# Tuning a minibinder against a DUF4276 family protein

The surface this binder covers is a patch of β-strands bordered by loops. On one side lies a stretch near the target's N-terminus, in the middle are exposed strand residues, and on the other side is a loop bearing tyrosines. The target is a bacterial DUF4276 family protein, and the binder is a helical miniprotein of 72 residues.

Target sequence: MTKKSFQELYTGFIFGEGKRDKNFLTALIDLEKFKYHTSKWTFNYSNSSGGSAETILEKCHKESSPYAYDLILCFIDLDKLKEDFPKTWGTKKIEFEKKYENIQIIWQIDNAEDEYKKVLGEIGGKHRLNQEAKKQVDKFINSDFWKRILTPIKNKEKNLDERKKG

Starting binder: DDELYRYLDVLNRLFRSREVSRIIIRIAGSRNRRRRREILAELEDVLMSNVGRGHRRMVRRIFRIMRAILSR

The predicted pose of the binder on its target:
């Protein structure tokens, strides 16, 4: 390896069920307070336009596998898995994590709205909550939800920074 | 030009294509900014002909950034 004069940009693929999740996540990742981490990454965002947990994962894999992404994050509502597999969702969760081990699955507990409520509290209905989450993205910085997103980014970043054997 | 290399390196690593790599080498070997812009446009055409639907926006964004760098 002969490159030493520039900071590499790491590549990430962020995938979710729908457009609202993408918009919120884009706003959260682009926050100035995360500039150090985001300045080391370029992220591509896509979504499945709905579907089951399995469909979302299949599409995430299909869209990302032709490319050499450093990190793949896939956001799935846990209630969607529970709806599909009411009696065996715990086993299915582990099965999907093993089947798609190259994809870091971010399970939303039990959906995106529930994650928003943990930070913002009860705010009217679903539509109002989604609007407020986007407006108040900065309140998520210390949330468990954001930590679940940031941890794999930091871990991969550290591993990639140290990839150069001395 | 180090900033341009950052984005060319992203494309080279992400796509892992000998054709892409050969074009990137031609950009790196050219000292003429007009010639670099011409080769960059060729690279964009090659990539856009081969990317999946979910990657077109990202490719366009990267090329917009690289063209801006060459225009300063």
């Amino acid at each position: 390896m002969t490159k030493k004069s520039f900071q590499e940009l790491y590549t990430g693929f962020i995938f979710g069920e729908g457009k609202r999740d993408k918009n919120f996540l884009t706003a959260l990742i682009d926050l100035e307070k995360f500039k150090y981490h985001t300045s080391k990454w370029t992220f591509n965002y896509s979504n499945s336009s709905g579907g089951s947990a399995e469909t979302i994962l299949e599409k995430c894999h299909k869209e990302s596998s032709p490319y050499a992404y450093d990190l793949i994050l896939c956001f799935i509502d846990l209630d969607k898995l529970k709806e599909d597999f009411p009696k065996t969702w715990g086993t299915k969760k582990i099965e999907f994590e093993k089947k798609y081990e190259n994809i870091q699955i971010i399970w939303q507990i039990d959906n995106a709205e529930d994650e928003y409520k943990k930070v913002l509290g009860e705010i009217g209905g679903k539509h109002r909550l989604n609007q407020e989450a986007k407006k108040q993205v900065d309140k998520f910085i210390n949330s468990d939800f954001w930590k679940r997103i940031l941890t794999p980014i930091k871990n991969k970043e550290k591993n990639l920074d140290e990839r150069k054997k001395g | 030009d180090d900033e341009l290399y950052r984005y060319l390196d992203v494309l080279n690593r992400l796509f892992r294509s000998r054709e892409v790599s050969r074009i990137i080498i031609r950009i790196a070997g050219s000292r003429n900014r007009r010639r670099r812009r011409e080769i960059l446009a060729e690279l964009e055409d090659v990539l856009m002909s081969n990317v999946g639907r979910g990657h077109r926006r990202m490719v366009r964004r990267i090329f917009r950034i690289m063209r801006a760098i060459l225009s300063r």

At the outset, the binder's first helix runs past the target's Phe6, Leu9 and Thr42 and reaches Tyr67, Ala68 and Tyr69. A later binder loop and the start of its fourth helix sit by the target's Phe13, Asn44 and the same tyrosines.

All structures and outcomes here are computed, with each design judged at its predicted interface, and none is measured. Each step makes a mutation in the best design so far, the incumbent, and is compared with it.

## Step 1: Tyr7 to Trp

The binder's Tyr7 sits in the first helix and rests against the target's Leu9. Changing it to Trp is predicted to improve binding.

The new ring keeps Leu9 and also reaches the target's Thr42, although the binder's Tyr5 eases away from the target's Phe6. The broader indole probably covers more of the nonpolar surface offered by the leucine and the threonine's methyl group. Trp7 is carried forward.

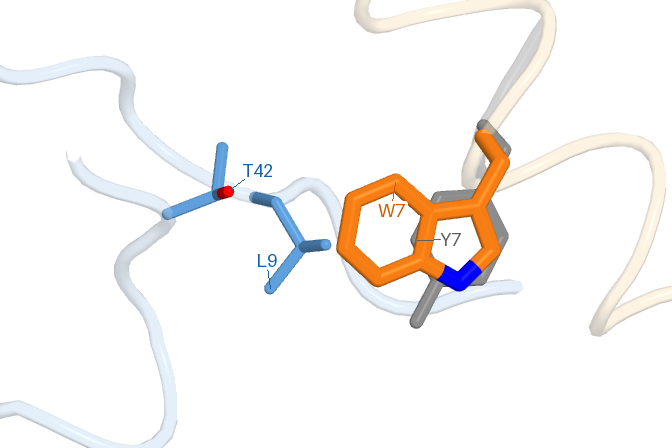
Tyr7 to Trp beside the target's Leu9 and Thr42; in the close-ups, the old side chain is gray, the new one orange and target residues blue. Throughout, dashed lines are the polar contacts of just the one model drawn; the discussion ignores those that don't recur across predictions.

## Step 2: Gly52 to Met

Gly52 lies in the binder loop before the fourth helix, where its backbone hydrogen-bonds to the target's Tyr67. A Met here is expected to hurt binding.

The binder settles in a different position, and Met52 makes no lasting contact. Glycine can adopt backbone angles that are costly for other residues, so the loop may need that freedom, or may simply lack room for a side chain. The incumbent stays.

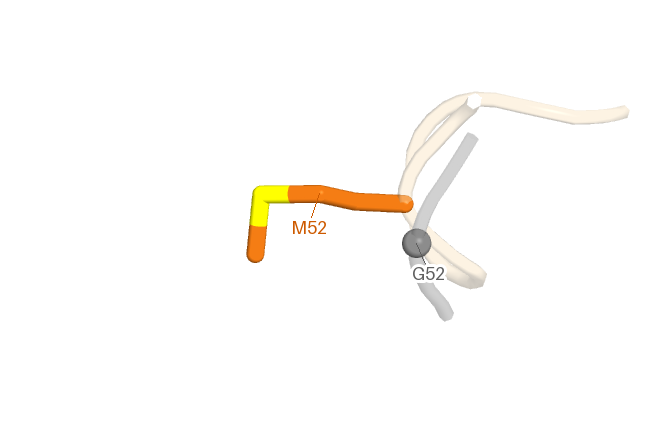
Gly52 to Met, with the two binders overlaid.

## Step 3: Phe15 to Ile

At the end of the binder's first helix, Phe15 leans on the target's Tyr67. With Ile in its place, binding is predicted to be greatly impaired.

The binding arrangement changes, leaving Ile15 without a stable partner. Ile is hydrophobic too, but short and branched, which suggests that the shape of the phenyl ring matters against the tyrosine. Phe15 is kept.

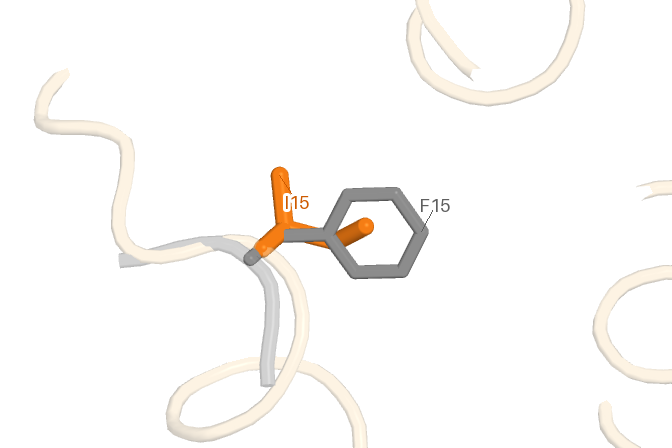
A superimposed view of Phe15 to Ile.

## Step 4: Tyr5 to Phe

In the incumbent, the binder's Tyr5 only grazes the target's Phe6. Mutating it to Phe removes just the hydroxyl group, and is expected to hurt binding badly.

The variant cannot be placed on the target with confidence. So faint a contact does not explain so large an effect. Tyr5 remains.

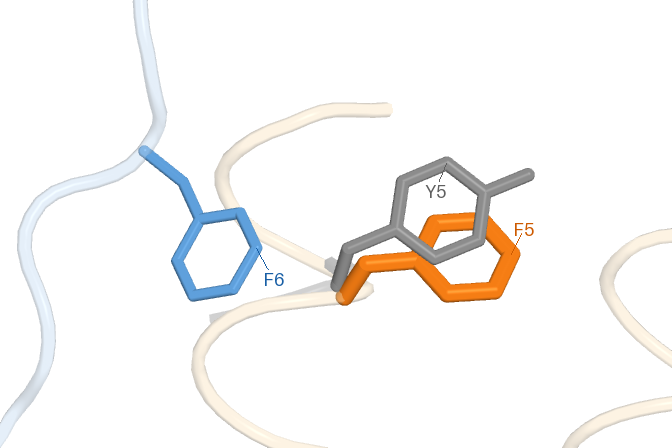
Tyr5 to Phe near the target's Phe6, with the variant overlaid on the incumbent.

## Step 5: Leu14 to Ile

The binder's Leu14, late in the first helix, nestles among the target's Thr11, Tyr67 and Tyr69, while its backbone hydrogen-bonds to that of the target's Ala68. Swapping it for its isomer Ile is predicted to impair binding severely.

No reliable binding position emerges. The volume is the same, but the branch moves closer to the backbone, so this site probably depends on leucine's particular outline. The mutation is dropped.

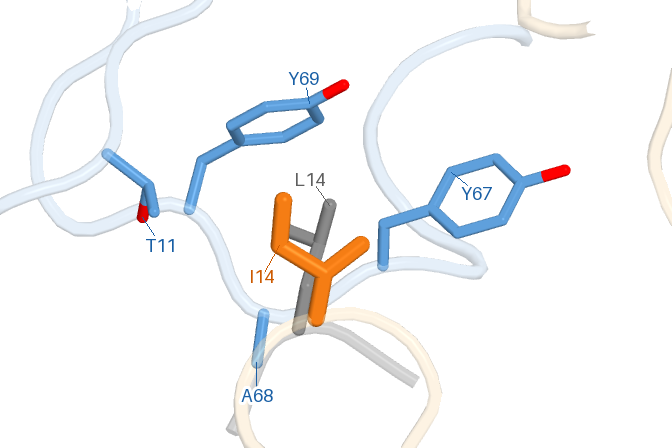
Leu14 to Ile among the target's Thr11, Tyr67, Ala68 and Tyr69.

## Step 6: Leu14 to Phe

The same binder leucine, tucked against the target's Thr11, Tyr67 and Tyr69, now becomes Phe. The expected result is a large loss in binding.

Again the placement is uncertain. A ring might seem a natural partner for tyrosines, but it may be too bulky to fit while the backbone stays bonded to the target's Ala68. Both replacements point to a site selective for shape, and Leu14 stays.

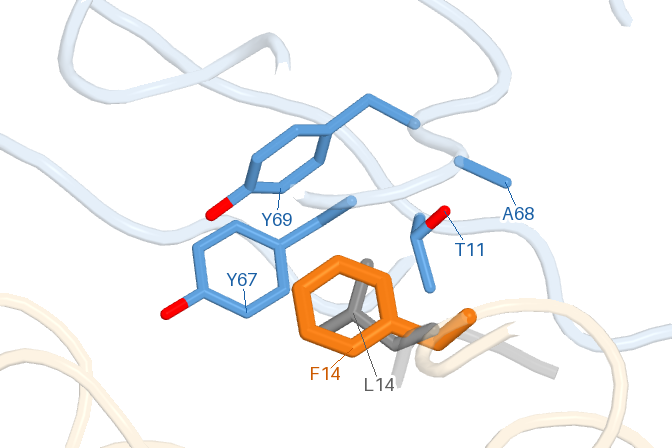
Leu14 to Phe, shown with the target's Thr11, Tyr67, Ala68 and Tyr69.

## Step 7: Trp7 to Asn

The binder's Trp7 spans the target's Leu9 and Thr42. Replacing it with Asn is predicted to impair binding sharply.

The model offers no dependable arrangement for the pair. A small polar amide is unlikely to cover what the indole did, consistent with the earlier gain from Tyr to Trp: this spot appears to reward a broad ring. Trp7 is retained.

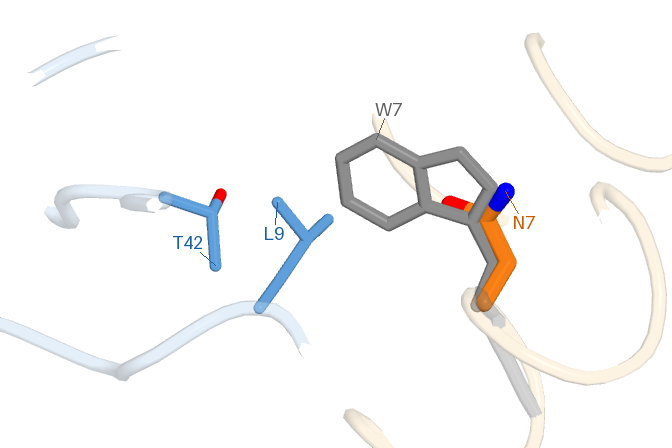
Trp7 to Asn by the target's Leu9 and Thr42, with the variant laid over the incumbent.

## Step 8: Arg53 to Lys

In the incumbent, the binder's loop residue Arg53 lies against the target's Glu63, forms a salt bridge with it, and hydrogen-bonds to the backbone of the target's Asn47. Lys keeps the positive charge, and is expected to hurt binding greatly.

Where this variant sits is unclear. Arginine's flat guanidinium group can donate hydrogen bonds in several directions, and lysine's shorter side chain may be unable to serve both partners. The incumbent keeps Arg53.

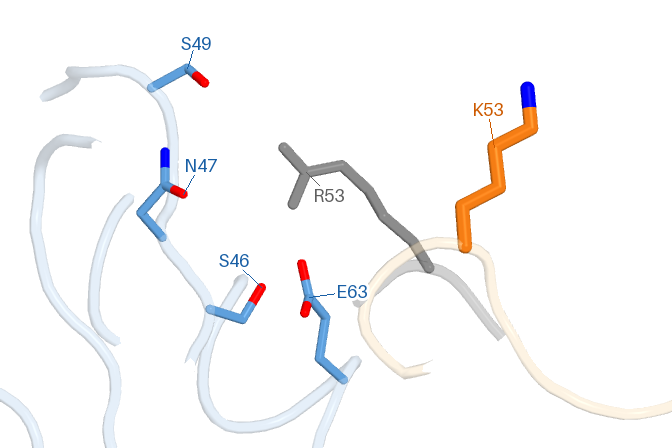
Arg53 to Lys with the target's Ser46, Asn47, Ser49 and Glu63, the two designs superimposed.

## Step 9: Met66 to Ile

Met66, in the binder's fourth helix, has no persistent contact with the target. Putting Ile there is predicted to impair binding.

Ile66 stays clear of the target too, but the binder's Arg6 no longer rests on the target's Phe6. The effect is presumably indirect, perhaps through the way the binder's helices fit together; the contacts do not establish the cause. Met66 stays.

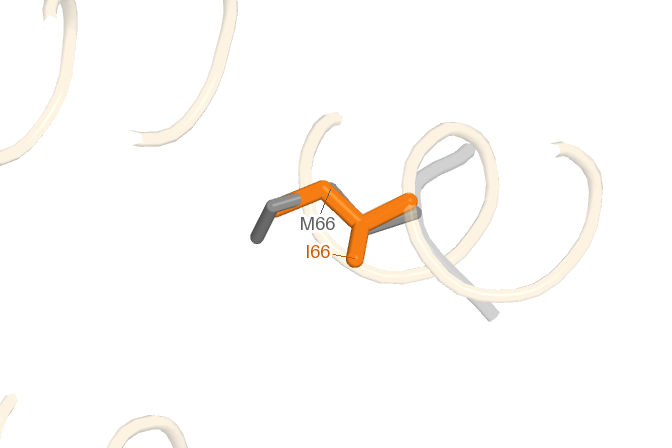
A close view of Met66 to Ile.

## Step 10: Met58 to Phe

Near the start of the binder's fourth helix, Met58 lies against the target's strand residue Asn44. The change to Phe is expected to help binding.

Phe58 touches both Phe43 and Asn44 of the target. Elsewhere, the binder's Arg61 gains a hydrogen bond to the backbone of the target's Phe43, and its Tyr5 returns to the target's Phe6. A flat, rigid ring likely lies along this strand better than a flexible methionine, and may seat the whole binder more snugly. The design with Trp7 and Phe58 becomes the incumbent.

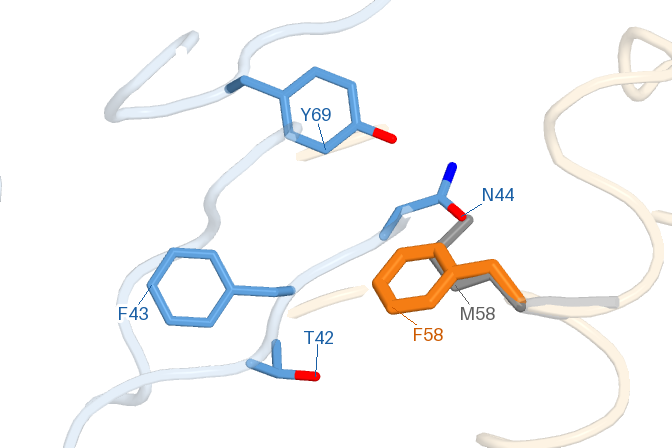
Met58 to Phe alongside the target's Thr42, Phe43, Asn44 and Tyr69.

## Step 11: Gly52 to Met

This mutation returns, now with Phe58 present. The binder's Gly52 still makes its backbone hydrogen bond to the target's Tyr67. This time Met is predicted to impair binding heavily.

As before, the binder shifts and Met52 finds no regular partner. Seeing this in both backgrounds supports the idea that the loop needs glycine's flexibility or small size. Gly52 is kept.

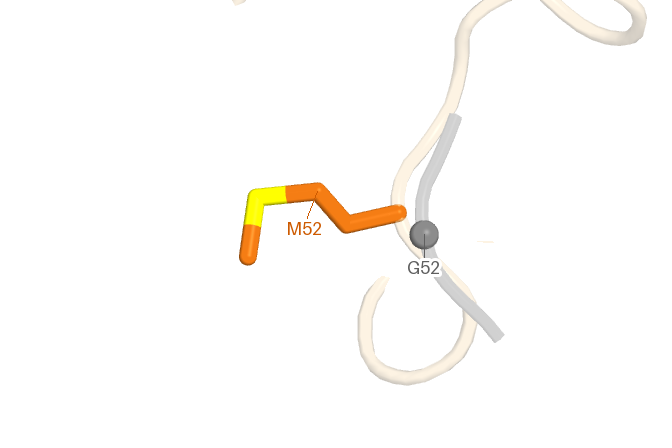
Gly52 to Met in the Phe58 design, with the binders overlaid.

## Step 12: His55 to Tyr

From the same binder loop, His55 fits against the target's Phe13, Tyr67 and Tyr69 and hydrogen-bonds to its Asn44 and Tyr69. A substitution to Tyr is expected to hurt binding a great deal.

The binder takes up another position, in which Tyr55 holds no consistent contact. Histidine combines a compact aromatic ring with nitrogens that can donate or accept hydrogen bonds. Tyrosine is longer and carries its polar group at the tip, so it probably cannot fill both roles. His55 remains.

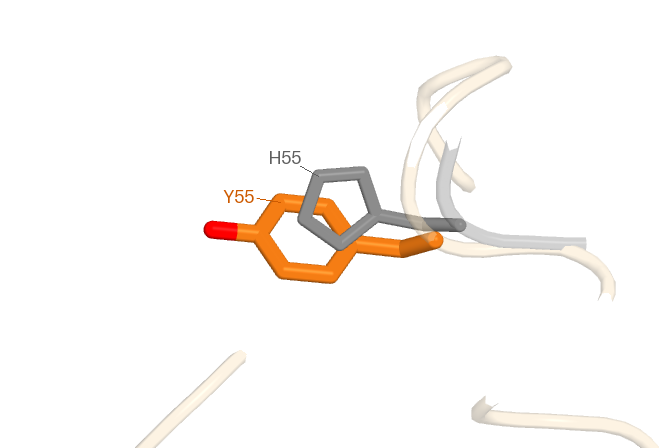
An overlay showing His55 to Tyr.

## Step 13: Phe58 to Leu

The binder's Phe58 covers the target's Phe43 and Asn44. Trading it for Leu brings a steep predicted drop in binding.

Leu58 still touches Asn44 but loses Phe43, much like the original Met. Reaching along the strand seems to take the ring, and hydrophobic character alone appears insufficient. The incumbent is unchanged.

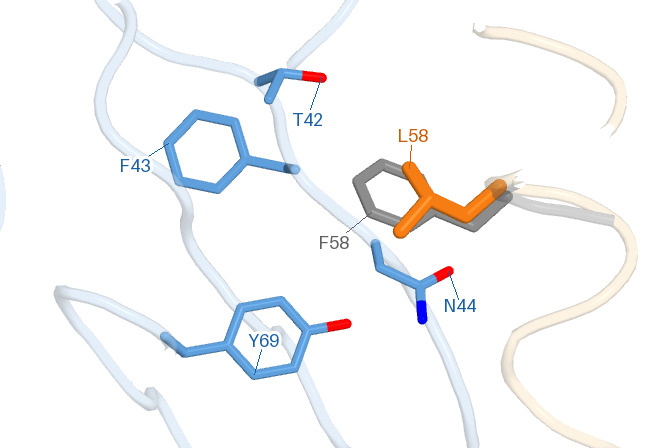
Phe58 to Leu next to the target's Thr42, Phe43, Asn44 and Tyr69.

## Step 14: Phe15 to Ile

The binder's Phe15, still resting on the target's Tyr67, is changed to Ile again, now in the Phe58 design. Binding is expected to suffer greatly.

The binder moves once more, and Ile15 has no firm contact. The added ring at position 58 does not seem to compensate for losing this one. Phe15 stays.

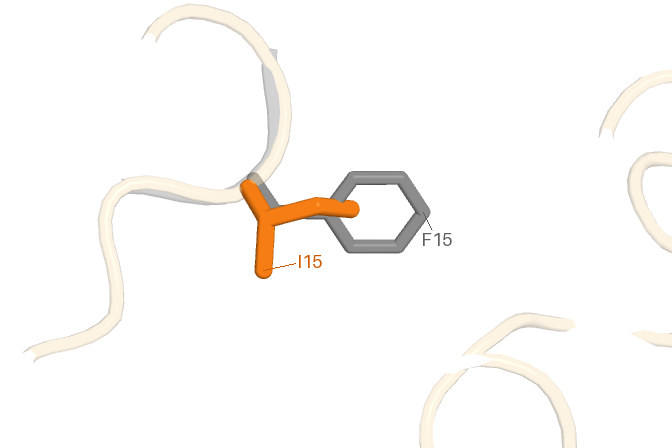
Phe15 to Ile in the Phe58 design, with the binders superimposed.

## Step 15: Phe15 to Trp

Next, the binder's Phe15 is replaced by Trp, putting a larger ring opposite the target's Tyr67. This is predicted to impair binding drastically.

The complex rearranges, and Trp15 does not stay against the target. Being aromatic is apparently not enough: the indole may be too wide for the space the phenyl ring occupies. The mutation is set aside.

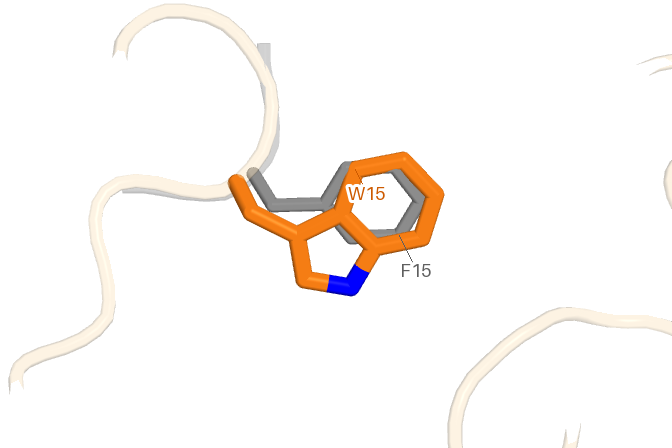
Phe15 to Trp, seen with the two binders overlaid.

## Step 16: Arg61 to Thr

Arg61, about a helical turn beyond Phe58 in the binder, hydrogen-bonds to the backbone of the target's Phe43. Thr in this position is expected to hurt binding substantially.

The binder docks differently, with no sustained contact from Thr61. Threonine is probably too short to reach the strand, and its branched side chain is also less suited to a helix. Arg61 is retained.

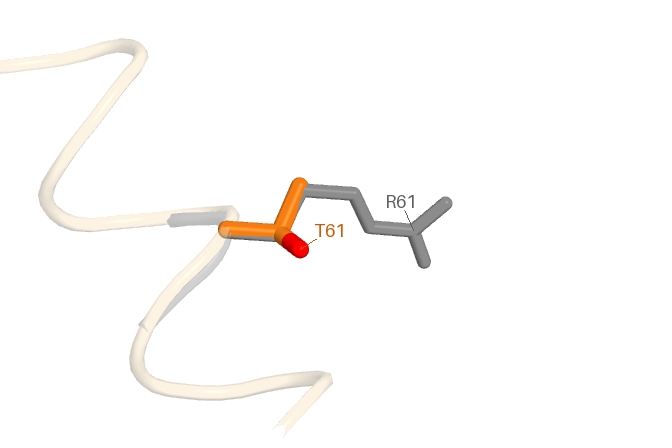
A superimposed view of Arg61 to Thr.

## Step 17: Phe58 to Arg

The binder's Phe58, lying on the target's Phe43 and Asn44, becomes Arg. The prediction is for strongly impaired binding.

No trustworthy placement is found. Arginine has length and a flat tip, but it brings a charge to a site where Phe touches no acidic residue. Together with Met and Leu, it suggests that a neutral ring suits this strand best. Phe58 stays.

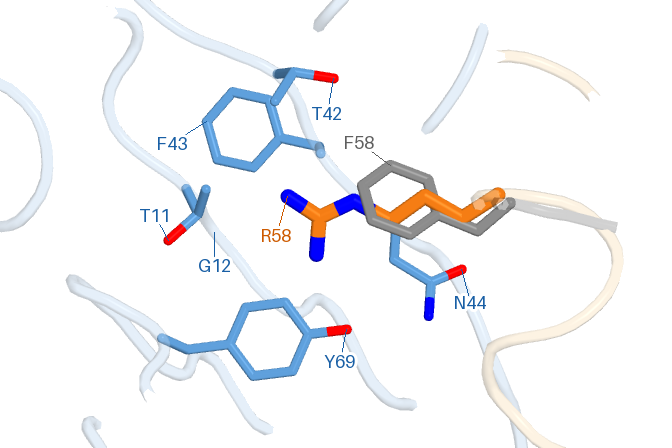
Phe58 to Arg near the target's Thr11, Thr42, Phe43, Asn44 and Tyr69, with the variant laid over the incumbent.

## Step 18: Phe15 to Leu

The binder's Phe15, the partner of the target's Tyr67, is now mutated to Leu. This is expected to hurt binding severely.

The binder is displaced, and Leu15 forms no enduring contact. Leu lacks isoleucine's branch next to the backbone, so that branch alone cannot account for the pattern. With Ile, Leu and Trp all disfavored, the likeliest requirement is a flat ring of phenylalanine's size. The incumbent holds.

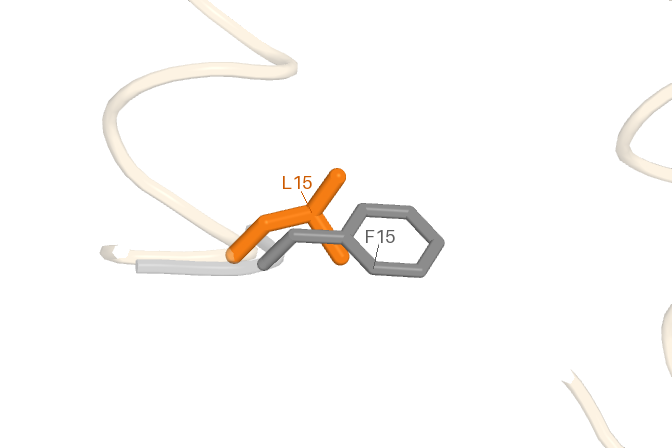
Phe15 to Leu, with the two binders overlaid.

## The resulting design

The best design overall carries two mutations, Tyr7 to Trp and Met58 to Phe. Its interface is modelled with confidence, and it is predicted to bind far better than the starting design.

Final binder: DDELYRWLDVLNRLFRSREVSRIIIRIAGSRNRRRRREILAELEDVLMSNVGRGHRRFVRRIFRIMRAILSR

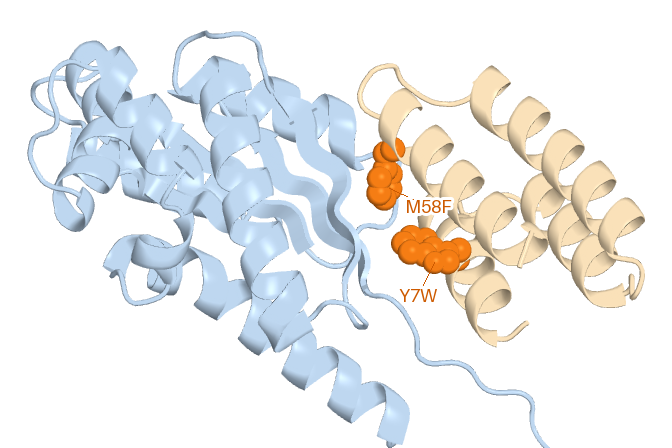
The whole final complex, with the target in pale blue, the binder in pale orange, and Trp7 and Phe58 as orange spheres.

## What this target wants from a binder

The predictions favor broad, neutral rings over the target's strand and the neighboring N-terminal loop: Trp at binder position 7 across the target's Leu9 and Thr42, and Phe at position 58 along its Phe43 and Asn44. Smaller, more flexible or charged side chains fare worse where tried.

Around the target's Tyr67 and Tyr69, they favor exact shapes: Leu at binder position 14, Phe at 15, Gly at 52, and His at 55, which both fills space and makes hydrogen bonds. Avoid adding bulk here or treating hydrophobic residues as interchangeable.

For polar contacts, they favor Arg at binder position 61, reaching the backbone of the target's Phe43. Arg is also preferred to Lys at 53, although its link to the target's Glu63 is not a regular feature of the final model. The binder's Arg6 and Val10 lie on the target's Leu9, and its Arg13 forms salt bridges with the target's Glu8 and Asp70, but these positions remain untested.

Finally, the predictions favor keeping the binder's Tyr5 and Met66. A residue with little or no target contact is not necessarily free to change, and even conservative mutations can be expected to hurt binding on this surface.